# Antibody Fv designs against a Bradyrhizobium DUF2190 family protein

Target sequence: MAALSNLVNITARLADISAASTAYVASPVTGKLYSASSCLQGGITGSDCTWSMTINGVAVANSTVTVTASGSAAGDVDSIDFGQFDPPLVNKGDTLGFVSAGESSTTAAAQFSAVVRV

Starting Fv, with its heavy (HC) and light (LC) chains each numbered sequentially: VH: QVQLQQPGTDLVKPGASVKLSCKASGYTFTNDFLHWVKQRPGQGLEWIGNIFPENGNANQNEKFKNKATLTVDKSSSTAYMHLSSLTSEDSAVYYCAIWRDFIFYWGQGTTLTVSS VL: DIVMTQSQKFMSTSVGDRVSVTCKASQNVEGFLAWYQQKPGQSPKALIYSASKRVSGVPDRFTGSGSGTDFTLTISDVQSEDLTEYFCEQYVQAPITFGGGTKLEIK

Computed backbone of the complex, before any changes:
Amino acid sequence: MAALSNLVNITARLADISAASTAYVASPVTGKLYSASSCLQGGITGSDCTWSMTINGVAVANSTVTVTASGSAAGDVDSIDFGQFDPPLVNKGDTLGFVSAGESSTTAAAQFSAVVRV
Amino acid sequence: QVQLQQPGTDLVKPGASVKLSCKASGYTFTNDFLHWVKQRPGQGLEWIGNIFPENGNANQNEKFKNKATLTVDKSSSTAYMHLSSLTSEDSAVYYCAIWRDFIFYWGQGTTLTVSS
Amino acid sequence: DIVMTQSQKFMSTSVGDRVSVTCKASQNVEGFLAWYQQKPGQSPKALIYSASKRVSGVPDRFTGSGSGTDFTLTISDVQSEDLTEYFCEQYVQAPITFGGGTKLEIK
């Protein structure tokens, strides 16, 4: 058995991570939320932005991630590893949310990934 | 602009049931969790639960599992909360609210009075 | 359930003053805290999210601070329209819970 055969990747996209916005996606599986990440589709100008996760409309502890504006570019990844905490349970059909905040003067899209360990 | 329209008042008798409505406009109804909150004078605010209109999945405060049932009608962009076996303890203002970007956007509230 | 405590139910102040409203959580809520204003007969309006971030359109005299368990909403240069009720809310754990509220009154 391959060590990674039990990981399911769930993706969502925000059109503007640098401002207040939210993307939701359903989990197709039951498991533990192992990690999550953002991947910039363009550089952020001005101030740093942040994002956090929700499960069923309630925030997830330890899920706030800072995306640094200085030196940012498309392809930049920022992530959180829930394995160093008590990874939350996600049930099949739960709604995962990616919620951003920031005050950038430019629109920057981001692709999000959440990894659920089955 | 997000607008959540609720009837202003409702008067009901103990032991009856009521179905409170929340009509949404100014956003895509299926994109945001819709929440219900109870406010009694002097008792503060209590979260009843939420529902995701896209799939109809509801998540409720344990305290209200046997009191409230949350549903939606996507075709009319309307959320409903059914309250059963009403007592005077159920007299309150009931808000619907959407949670977007870490904050609630509140409806105007329905004042429910349970009286003989 | 996480209990949110606002120890002062009433606070007296004057127009032009600086006032601080406190909120204490019974366990760590990190920065997942919001502040709301509610005028009599009206629905709540959001002021602060993520403990310290101001909602768009909220005057800069409103500031939020704190993390973990101890949070403060500070109103500088109090205006007459600010003499109303404020409450905190945690959103890190279901059930979502609210503070009991603090009413600002004229001195």
């Amino acid at each position: 058995m391959a060590a990674l055969s039990n990981l399911v990747n769930i993706t969502a996209r925000l059109a503007d991570i640098s401002a207040a916005s939210t993307a939701y996606v359903a989990s197709p599986v039951t498991g533990k939320l192992y990690s999550a990440s953002s991947c910039l589709q363009g550089g952020i100008t001005g101030s740093d932005c942040t994002w956090s996760m929700t499960i069923n409309g309630v925030a997830v502890a330890n899920s706030t991630v800072t995306v640094t504006a200085s030196g940012s570019a498309a392809g930049d990844v920022d992530s959180i590893d829930f394995g160093q905490f008590d990874p939350p349970l996600v049930n099949k059909g739960d709604t995962l949310g990616f919620v951003s905040a920031g005050e950038s003067s430019t629109t920057a899209a981001a692709q999000f990934s959440a990894v659920v360990r089955v | 602009q997000v607008q959540l329209q609720q009837p202003g008042t409702d008067l009901v008798k103990p032991g009856a049931s009521v179905k409170l409505s929340c009509k949404a406009s100014g956003y895509t109804f299926t994109n945001d969790f819709l929440h219900w909150v109870k406010q009694r004078p002097g008792q503060g605010l209590e979260w009843i639960g939420n529902i995701f209109p896209e799939n109809g999945n509801a998540n409720q405060n344990e305290k209200f599992k046997n009191k409230a049932t949350l549903t939606v009608d996507k075709s009319s962009s309307t959320a409903y909360m059914h309250l059963s076996s009403l007592t005077s303890e159920d007299s309150a203002v009931y808000y619907c609210a959407i949670w977007r970007d870490f904050i609630f956007y509140w409806g105007q509230g329905t004042t429910l009075t349970v009286s003989s | 359930d996480i209990v949110m405590t606002q120890s002062q139910k009433f606070m007296s102040t004057s127009v032009g003053d600086r006032v601080s409203v406190t909120c204490k959580a019974s366990q760590n809520v990190e920065g997942f805290l919001a502040w709301y204003q509610q005028k009599p007969g009206q629905s709540p309006k959001a002021l602060i999210y993520s403990a310290s971030k101001r909602v768009s359109g909220v005057p800069d005299r409103f500031t939020g601070s704190g993390s973990g368990t101890d949070f403060t909403l500070t109103i500088s240069d109090v205006q007459s329209e600010d003499l109303t009720e404020y409450f905190c809310e945690q959103y890190v754990q279901a059930p979502i819970t609210f503070g009991g509220g603090t009413k600002l009154e004229i001195k």

All structures and binding outcomes here are computed, not measured.

## Trial 1: HC Asn50→Ser, HC Asn57→Leu, HC Asp101→Lys, LC Gln93→Trp

HC Asn50 hydrogen-bonds to the backbone of target Asn56. HC Asp101 rests against target Ala20 and hydrogen-bonds to Thr22 and the Ser21 backbone. HC Asn57 and LC Gln93 graze target Gly93 and Val58, respectively.

The predicted verdict on these swaps is strongly destabilizing for binding, so the starting design remains the baseline. The variant cannot be placed reliably. Lost hydrogen bonds may contribute.

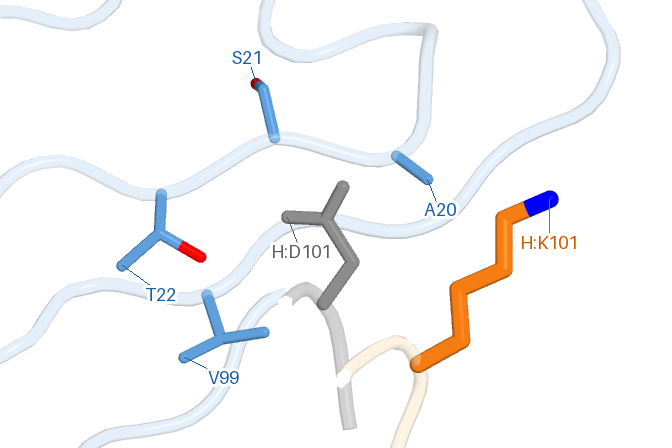
HC Asp101→Lys beside target Ala20, Ser21, Thr22 and Val99, with the old side chain gray, the new one orange and the target blue. Dashes in these pictures mark polar contacts in a single prediction; some don't hold up in repeat predictions, and the text doesn't count them.

## Trial 2: HC Phe33→Leu, HC Asn55→Asp, HC Trp99→Arg, HC Asp101→Glu

HC Phe33 lies against target Tyr24, Asn56, Gly57 and Thr95, and HC Trp99 against Thr54 and Val99. HC Asn55 brushes target Gly93 and Thr95, while HC Asp101 holds Ala20 through Thr22.

These swaps are expected to lower affinity sharply. No dependable complex emerges, possibly because two aromatic contacts go at once.

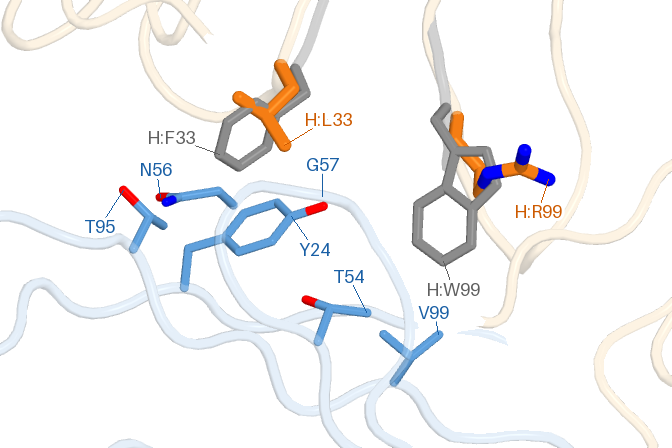
HC Phe33→Leu and HC Trp99→Arg, overlaid on the baseline pose near target Tyr24, Thr54, Gly57 and Val99.

## Trial 3: HC Asn31→Asp

HC Asn31 only skims target Tyr24. The swap leaves the Fv a much weaker predicted binder, with an uncertain position on the target. So faint a contact does not explain the loss.

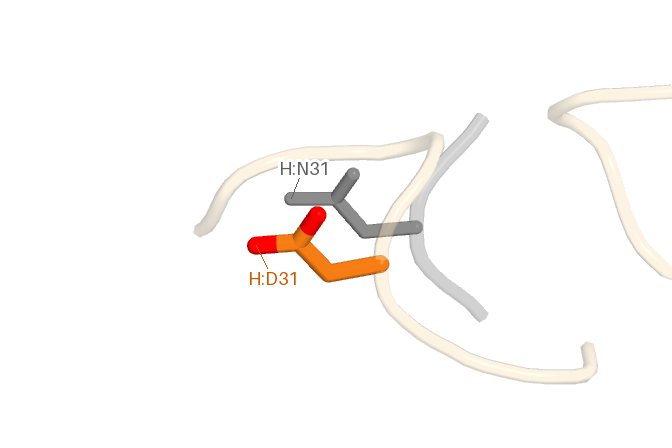
HC Asn31→Asp, with no target residue close enough to draw.

## Trial 4: HC Trp99→Arg

Here the swap of HC Trp99, which covers target Thr54 and Val99, is examined alone. Modelled binding is greatly diminished, and the placement is unreliable. A positive charge probably suits this uncharged patch poorly.

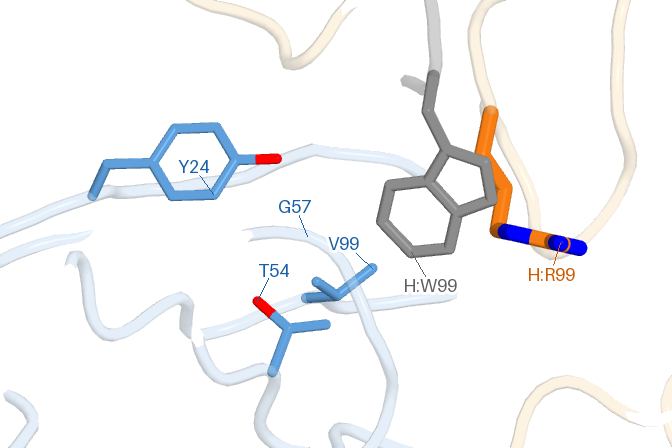
HC Trp99→Arg near target Tyr24, Thr54, Gly57 and Val99.

## Trial 5: HC Phe52→Arg, HC Asp101→Leu

HC Phe52 sits against target Tyr24 and Thr95, and HC Asp101 hydrogen-bonds to Ser21 and Thr22. The pair is predicted to destabilize binding severely.

No clear binding mode results. Leucine's side chain cannot hydrogen-bond and arginine replaces a nonpolar ring with a charge, so either could be responsible.

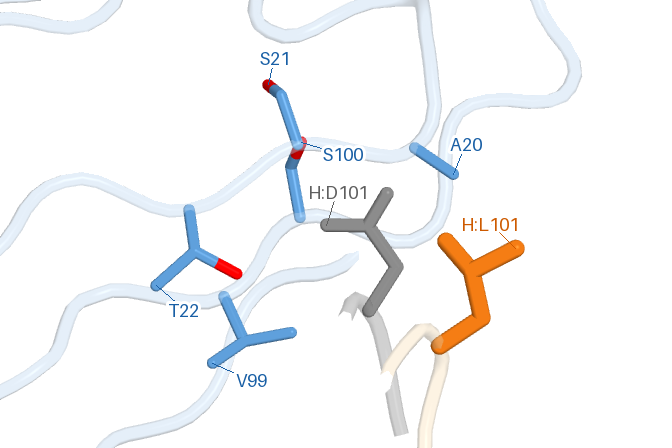
HC Asp101→Leu near target Ala20, Ser21, Thr22 and Val99.

## Trial 6: HC Asn55→Asp

HC Asn55 lightly touches target Gly93 and Thr95. The swap is expected to cut affinity steeply and leaves the pose in doubt. Target Asp94 lies between those two residues, so charge repulsion is plausible.

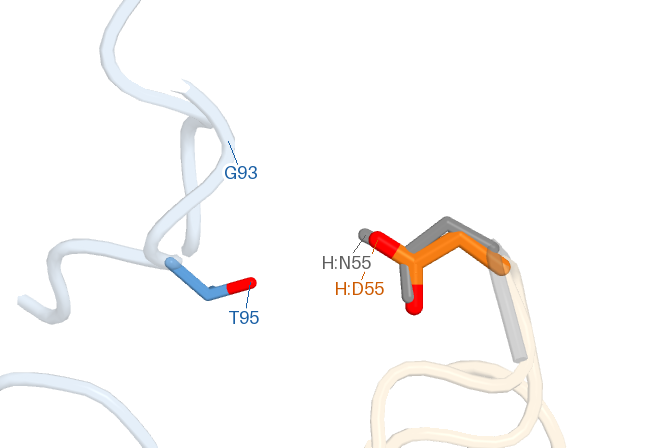
HC Asn55→Asp beside target Gly93 and Thr95.

## Trial 7: HC Phe102→Tyr, LC Ala94→Gly

HC Phe102 leans on target Val99, and LC Ala94 just reaches Val58. The swaps make the Fv a far weaker binder in the prediction.

The complex is poorly defined. The added hydroxyl may not fit, or glycine may loosen the LC loop.

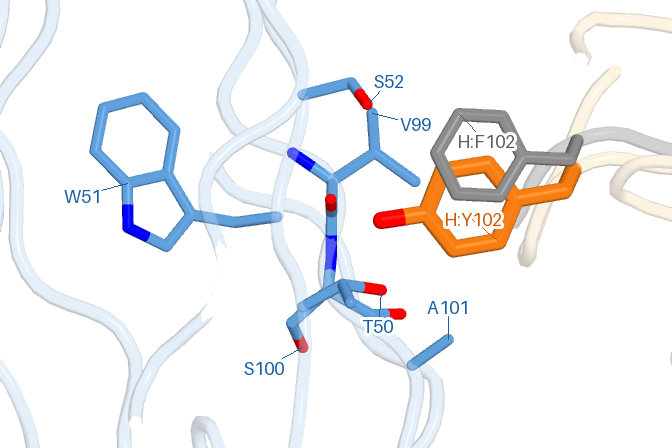
HC Phe102→Tyr, overlaid on the baseline pose near target Thr50, Ser52, Val99 and Ala101.

## Trial 8: HC Asn59→Leu, HC Phe102→Met

This trial examines HC Asn59, which contacts target Asn56, together with HC Phe102, which contacts Val99. Computed binding falls a long way.

No trustworthy pose is found. Leucine may be a poor neighbor for the target's amide, and methionine lacks the ring's flat surface.

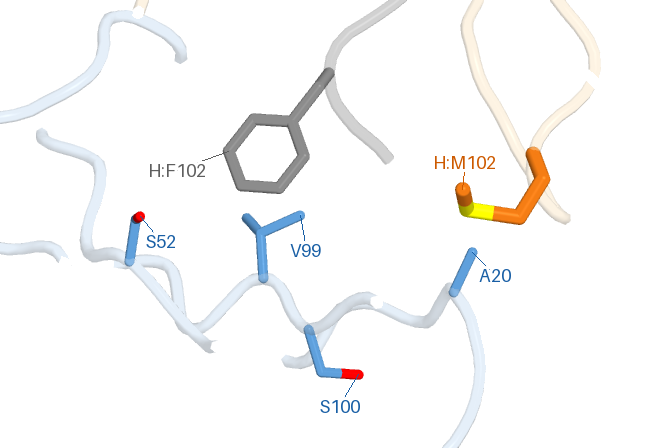
HC Phe102→Met, overlaid on the baseline pose near target Ala20, Ser52, Val99 and Ser100.

## Trial 9: HC Phe33→Ile, LC Glu30→Ala

HC Phe33 spans target Tyr24, Asn56, Gly57 and Thr95. LC Glu30 touches target Ala61 and hydrogen-bonds to the Asn62 backbone.

The computed verdict is heavily destabilizing for binding, with no settled placement. Isoleucine probably covers less than the ring, and alanine cannot make the side-chain hydrogen bond.

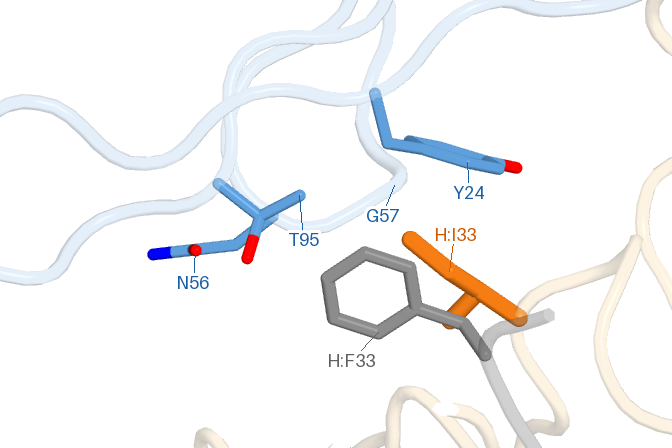
HC Phe33→Ile among target Tyr24, Asn56, Gly57 and Thr95.

## Trial 10: HC Asn59→Ser, HC Phe102→Trp, LC Tyr49→Asp, LC Val92→Tyr

HC Asn59 meets target Asn56, HC Phe102 meets Val99, and LC Val92 meets Ala61. LC Tyr49, in the framework, grazes target Ala101. The swaps are expected to lower affinity substantially.

HC Trp102 keeps target Val99, adds Ser52 and hydrogen-bonds to the Ser100 backbone. LC Tyr92 keeps target Ala61, and LC Ala94 settles against Val58. However, HC Ser59 hardly reaches target Asn56, and LC Asp49 has no lasting contact. These small losses do not readily explain the drop.

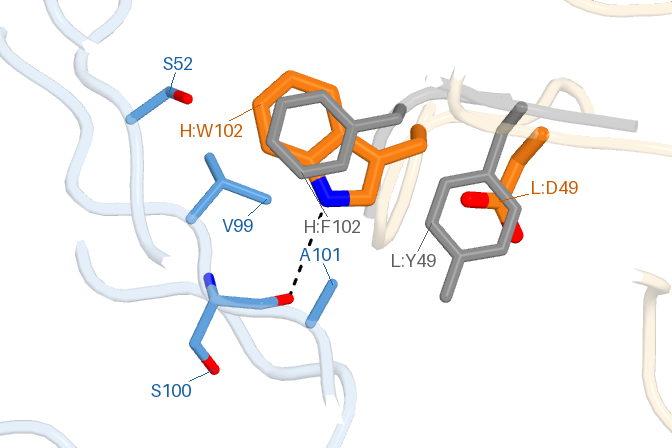
HC Phe102→Trp and LC Tyr49→Asp near target Ser52, Val99, Ser100 and Ala101.

## Trial 11: HC Phe33→Tyr, LC Phe32→Leu, LC Tyr91→His, LC Ala94→Ser

HC Phe33 fills its site by target Tyr24, and LC Phe32 covers Ser52 and Ala59. LC Tyr91 makes a backbone-to-backbone hydrogen bond with target Ala59, while LC Ala94 brushes Val58.

The swaps leave a much weaker predicted binder that cannot be positioned with confidence. Altering three interface rings together may spoil the fit.

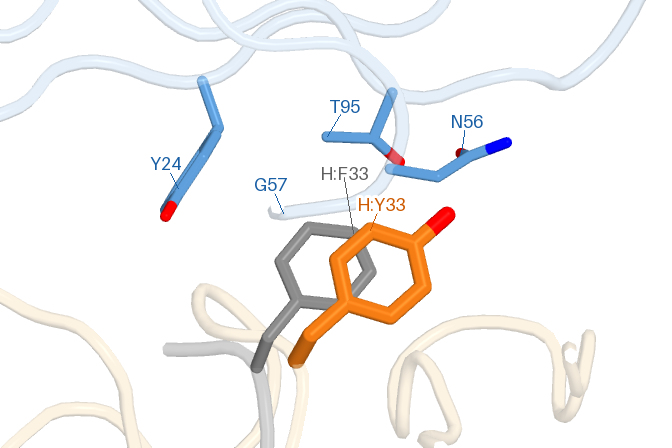
HC Phe33→Tyr, overlaid on the baseline pose among target Tyr24, Asn56, Gly57 and Thr95.

## Trial 12: LC Ile96→Leu

Here the swap is at LC Ile96, which rests on target Val58. Predicted binding is enhanced, and LC Leu96 joins the baseline.

Leucine touches the same valine. Its branch lies farther from the backbone, which may give a better nonpolar fit.

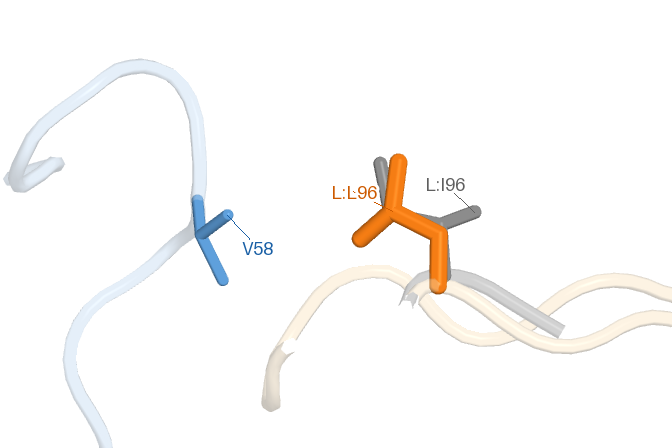
LC Ile96→Leu against target Val58.

## Trial 13: HC Trp99→Gln

In the current baseline, HC Trp99 lies against target Thr54. The swap is predicted to be strongly destabilizing, and the baseline stands.

The pose becomes uncertain. In this background, glutamine apparently cannot make up for the lost ring.

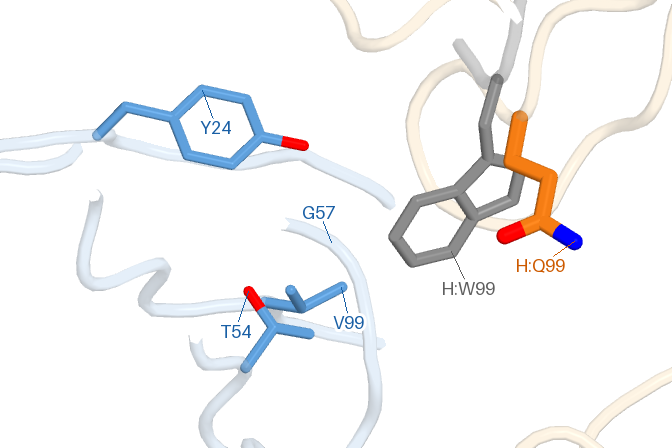
HC Trp99→Gln near target Tyr24, Thr54, Gly57 and Val99.

## Trial 14: HC Asn57→Lys, HC Trp99→Gln

HC Asn57 now hydrogen-bonds to the backbone of target Gly93, and HC Trp99 contacts Thr54. The swaps are expected to raise affinity greatly, and both enter the baseline.

HC Lys57 lies along target Gly93 and forms a salt bridge with Asp94. HC Gln99 nestles against target Gly57 and hydrogen-bonds to its backbone, while HC Phe102 gains Thr54 and Ala59. Only the lysine separates this variant from trial 13, so its salt bridge may anchor a pose in which glutamine is useful. The lysine is never tested with HC Trp99.

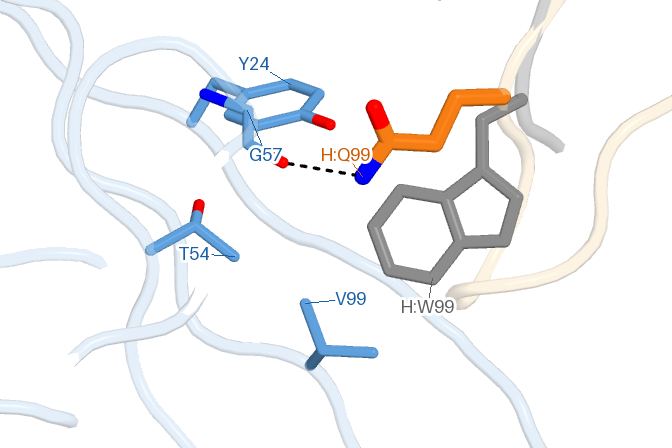
HC Trp99→Gln near target Tyr24, Thr54, Gly57 and Val99.

## Trial 15: HC Phe52→Ile, HC Lys57→Thr, LC Val92→Ile, LC Gln93→Phe

HC Phe52 contacts target Tyr24 and Thr95, and HC Lys57 touches Gly93 and pairs with Asp94. LC Val92 covers target Ala59 and Ala61, and LC Gln93 skims Val58.

The swaps leave a far weaker modelled binder, and none is kept. No reliable pose remains. Losing the salt bridge would echo trial 13, though the other swaps may contribute.

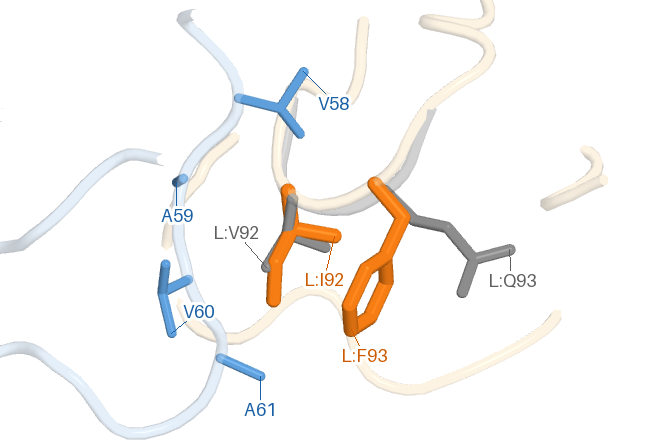
LC Val92→Ile and LC Gln93→Phe, overlaid on the baseline pose along target Val58 through Ala61.

## Trial 16: HC Phe104→Met, LC Glu30→Asp, LC Lys53→Arg, LC Ala94→Ser

HC Phe104 has no persistent target contact. LC Glu30 touches target Ala61 and bonds to the Asn62 backbone, LC Lys53 rests on Ala101, and LC Ala94 grazes Val58. Computed binding is enhanced by the swaps, and all four join the baseline.

LC Arg53 keeps target Ala101 and adds a hydrogen bond to Thr50. LC Asp30 loses target Ala61 but retains the Asn62 bond. Contacts at HC Met104 and LC Ser94 are unchanged. The arginine's new bond is a plausible cause, but no variant isolates it.

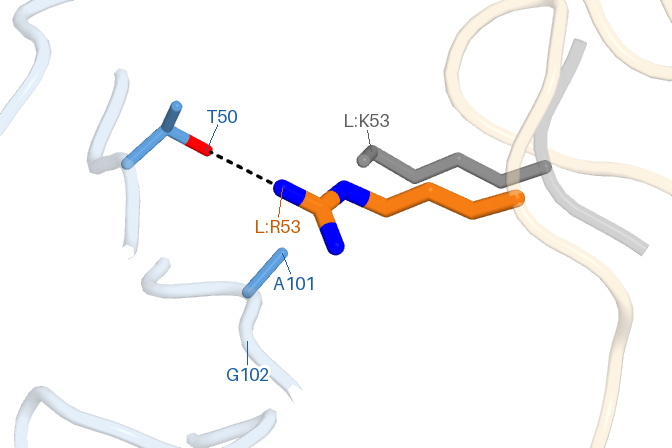
LC Lys53→Arg near target Thr50, Ala101 and Gly102.

## Trial 17: HC Asp101→Glu, LC Asp30→Glu, LC Tyr91→Phe, LC Ser94→Glu

HC Asp101 touches target Ala20 and Ser21 and hydrogen-bonds to the side chain and backbone of Thr22. LC Asp30 bonds to target Asn62, LC Tyr91 touches and bonds to Ala59, and LC Ser94 brushes Val58. The predicted verdict is severely destabilizing, so the baseline stays.

The Fv adopts a different pose. The HC Glu101 backbone hydrogen-bonds to target Asp86, and LC Phe91 meets Phe85. LC Glu94 touches target Leu4 and forms a salt bridge with Arg117, while LC Glu30 sits near the like-charged Asp81. These contacts apparently do not compensate for the original ones.

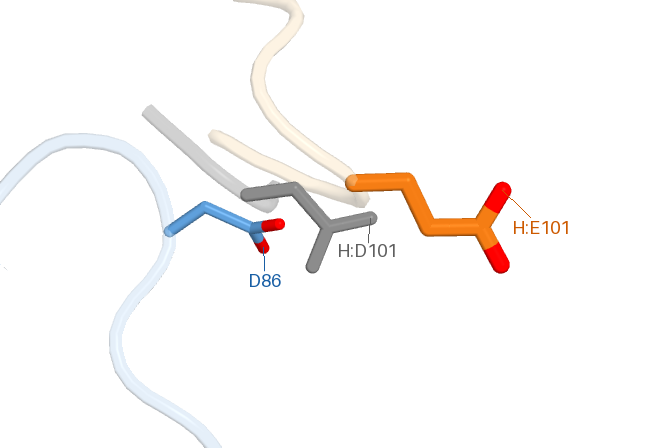
HC Asp101→Glu near target Asp86, with the old binder overlaid on the new pose.

## Final design and the target's preferences

The best design is the trial 16 variant: VH: QVQLQQPGTDLVKPGASVKLSCKASGYTFTNDFLHWVKQRPGQGLEWIGNIFPENGKANQNEKFKNKATLTVDKSSSTAYMHLSSLTSEDSAVYYCAIQRDFIMYWGQGTTLTVSS VL: DIVMTQSQKFMSTSVGDRVSVTCKASQNVDGFLAWYQQKPGQSPKALIYSASRRVSGVPDRFTGSGSGTDFTLTISDVQSEDLTEYFCEQYVQSPLTFGGGTKLEIK

It carries HC Asn57→Lys, HC Trp99→Gln, HC Phe104→Met, LC Glu30→Asp, LC Lys53→Arg, LC Ala94→Ser and LC Ile96→Leu. Its interface is modelled with confidence, and its predicted binding is far stronger than at the start.

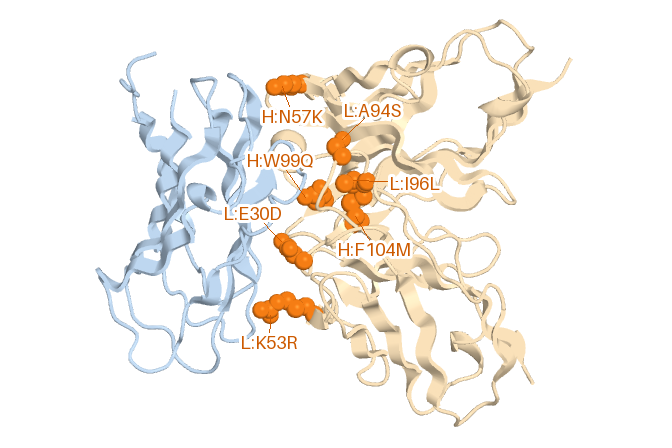
The final complex, with the target pale blue, the binder pale orange and the changed side chains as orange spheres.

The predictions favor aromatic and aliphatic side chains over the target's uncharged surface. HC Phe33 and HC Phe52 cover target Tyr24 and Thr95, while HC Phe102 spans Ser52, Thr54, Ala59 and Val99. LC Phe32, LC Tyr91, LC Val92 and LC Leu96 line the target loop from Val58 to Ala61.

They also favor well-placed polar partners: HC Lys57 for target Asp94, together with HC Gln99 for the Gly57 backbone. HC Asn50 and HC Asn59 bond to target Asn56, HC Asp101 to Thr22, LC Asp30 to Asn62, and LC Arg53 to Thr50.

The clearest things to avoid, by these predictions, are aspartate at HC 31 or HC 55, and arginine or glutamine at HC 99 without HC Lys57. Every variant that replaces HC Phe33, HC Phe52, HC Asp101 or HC Phe102 also fares much worse, though always alongside other swaps, so keeping them is the cautious choice.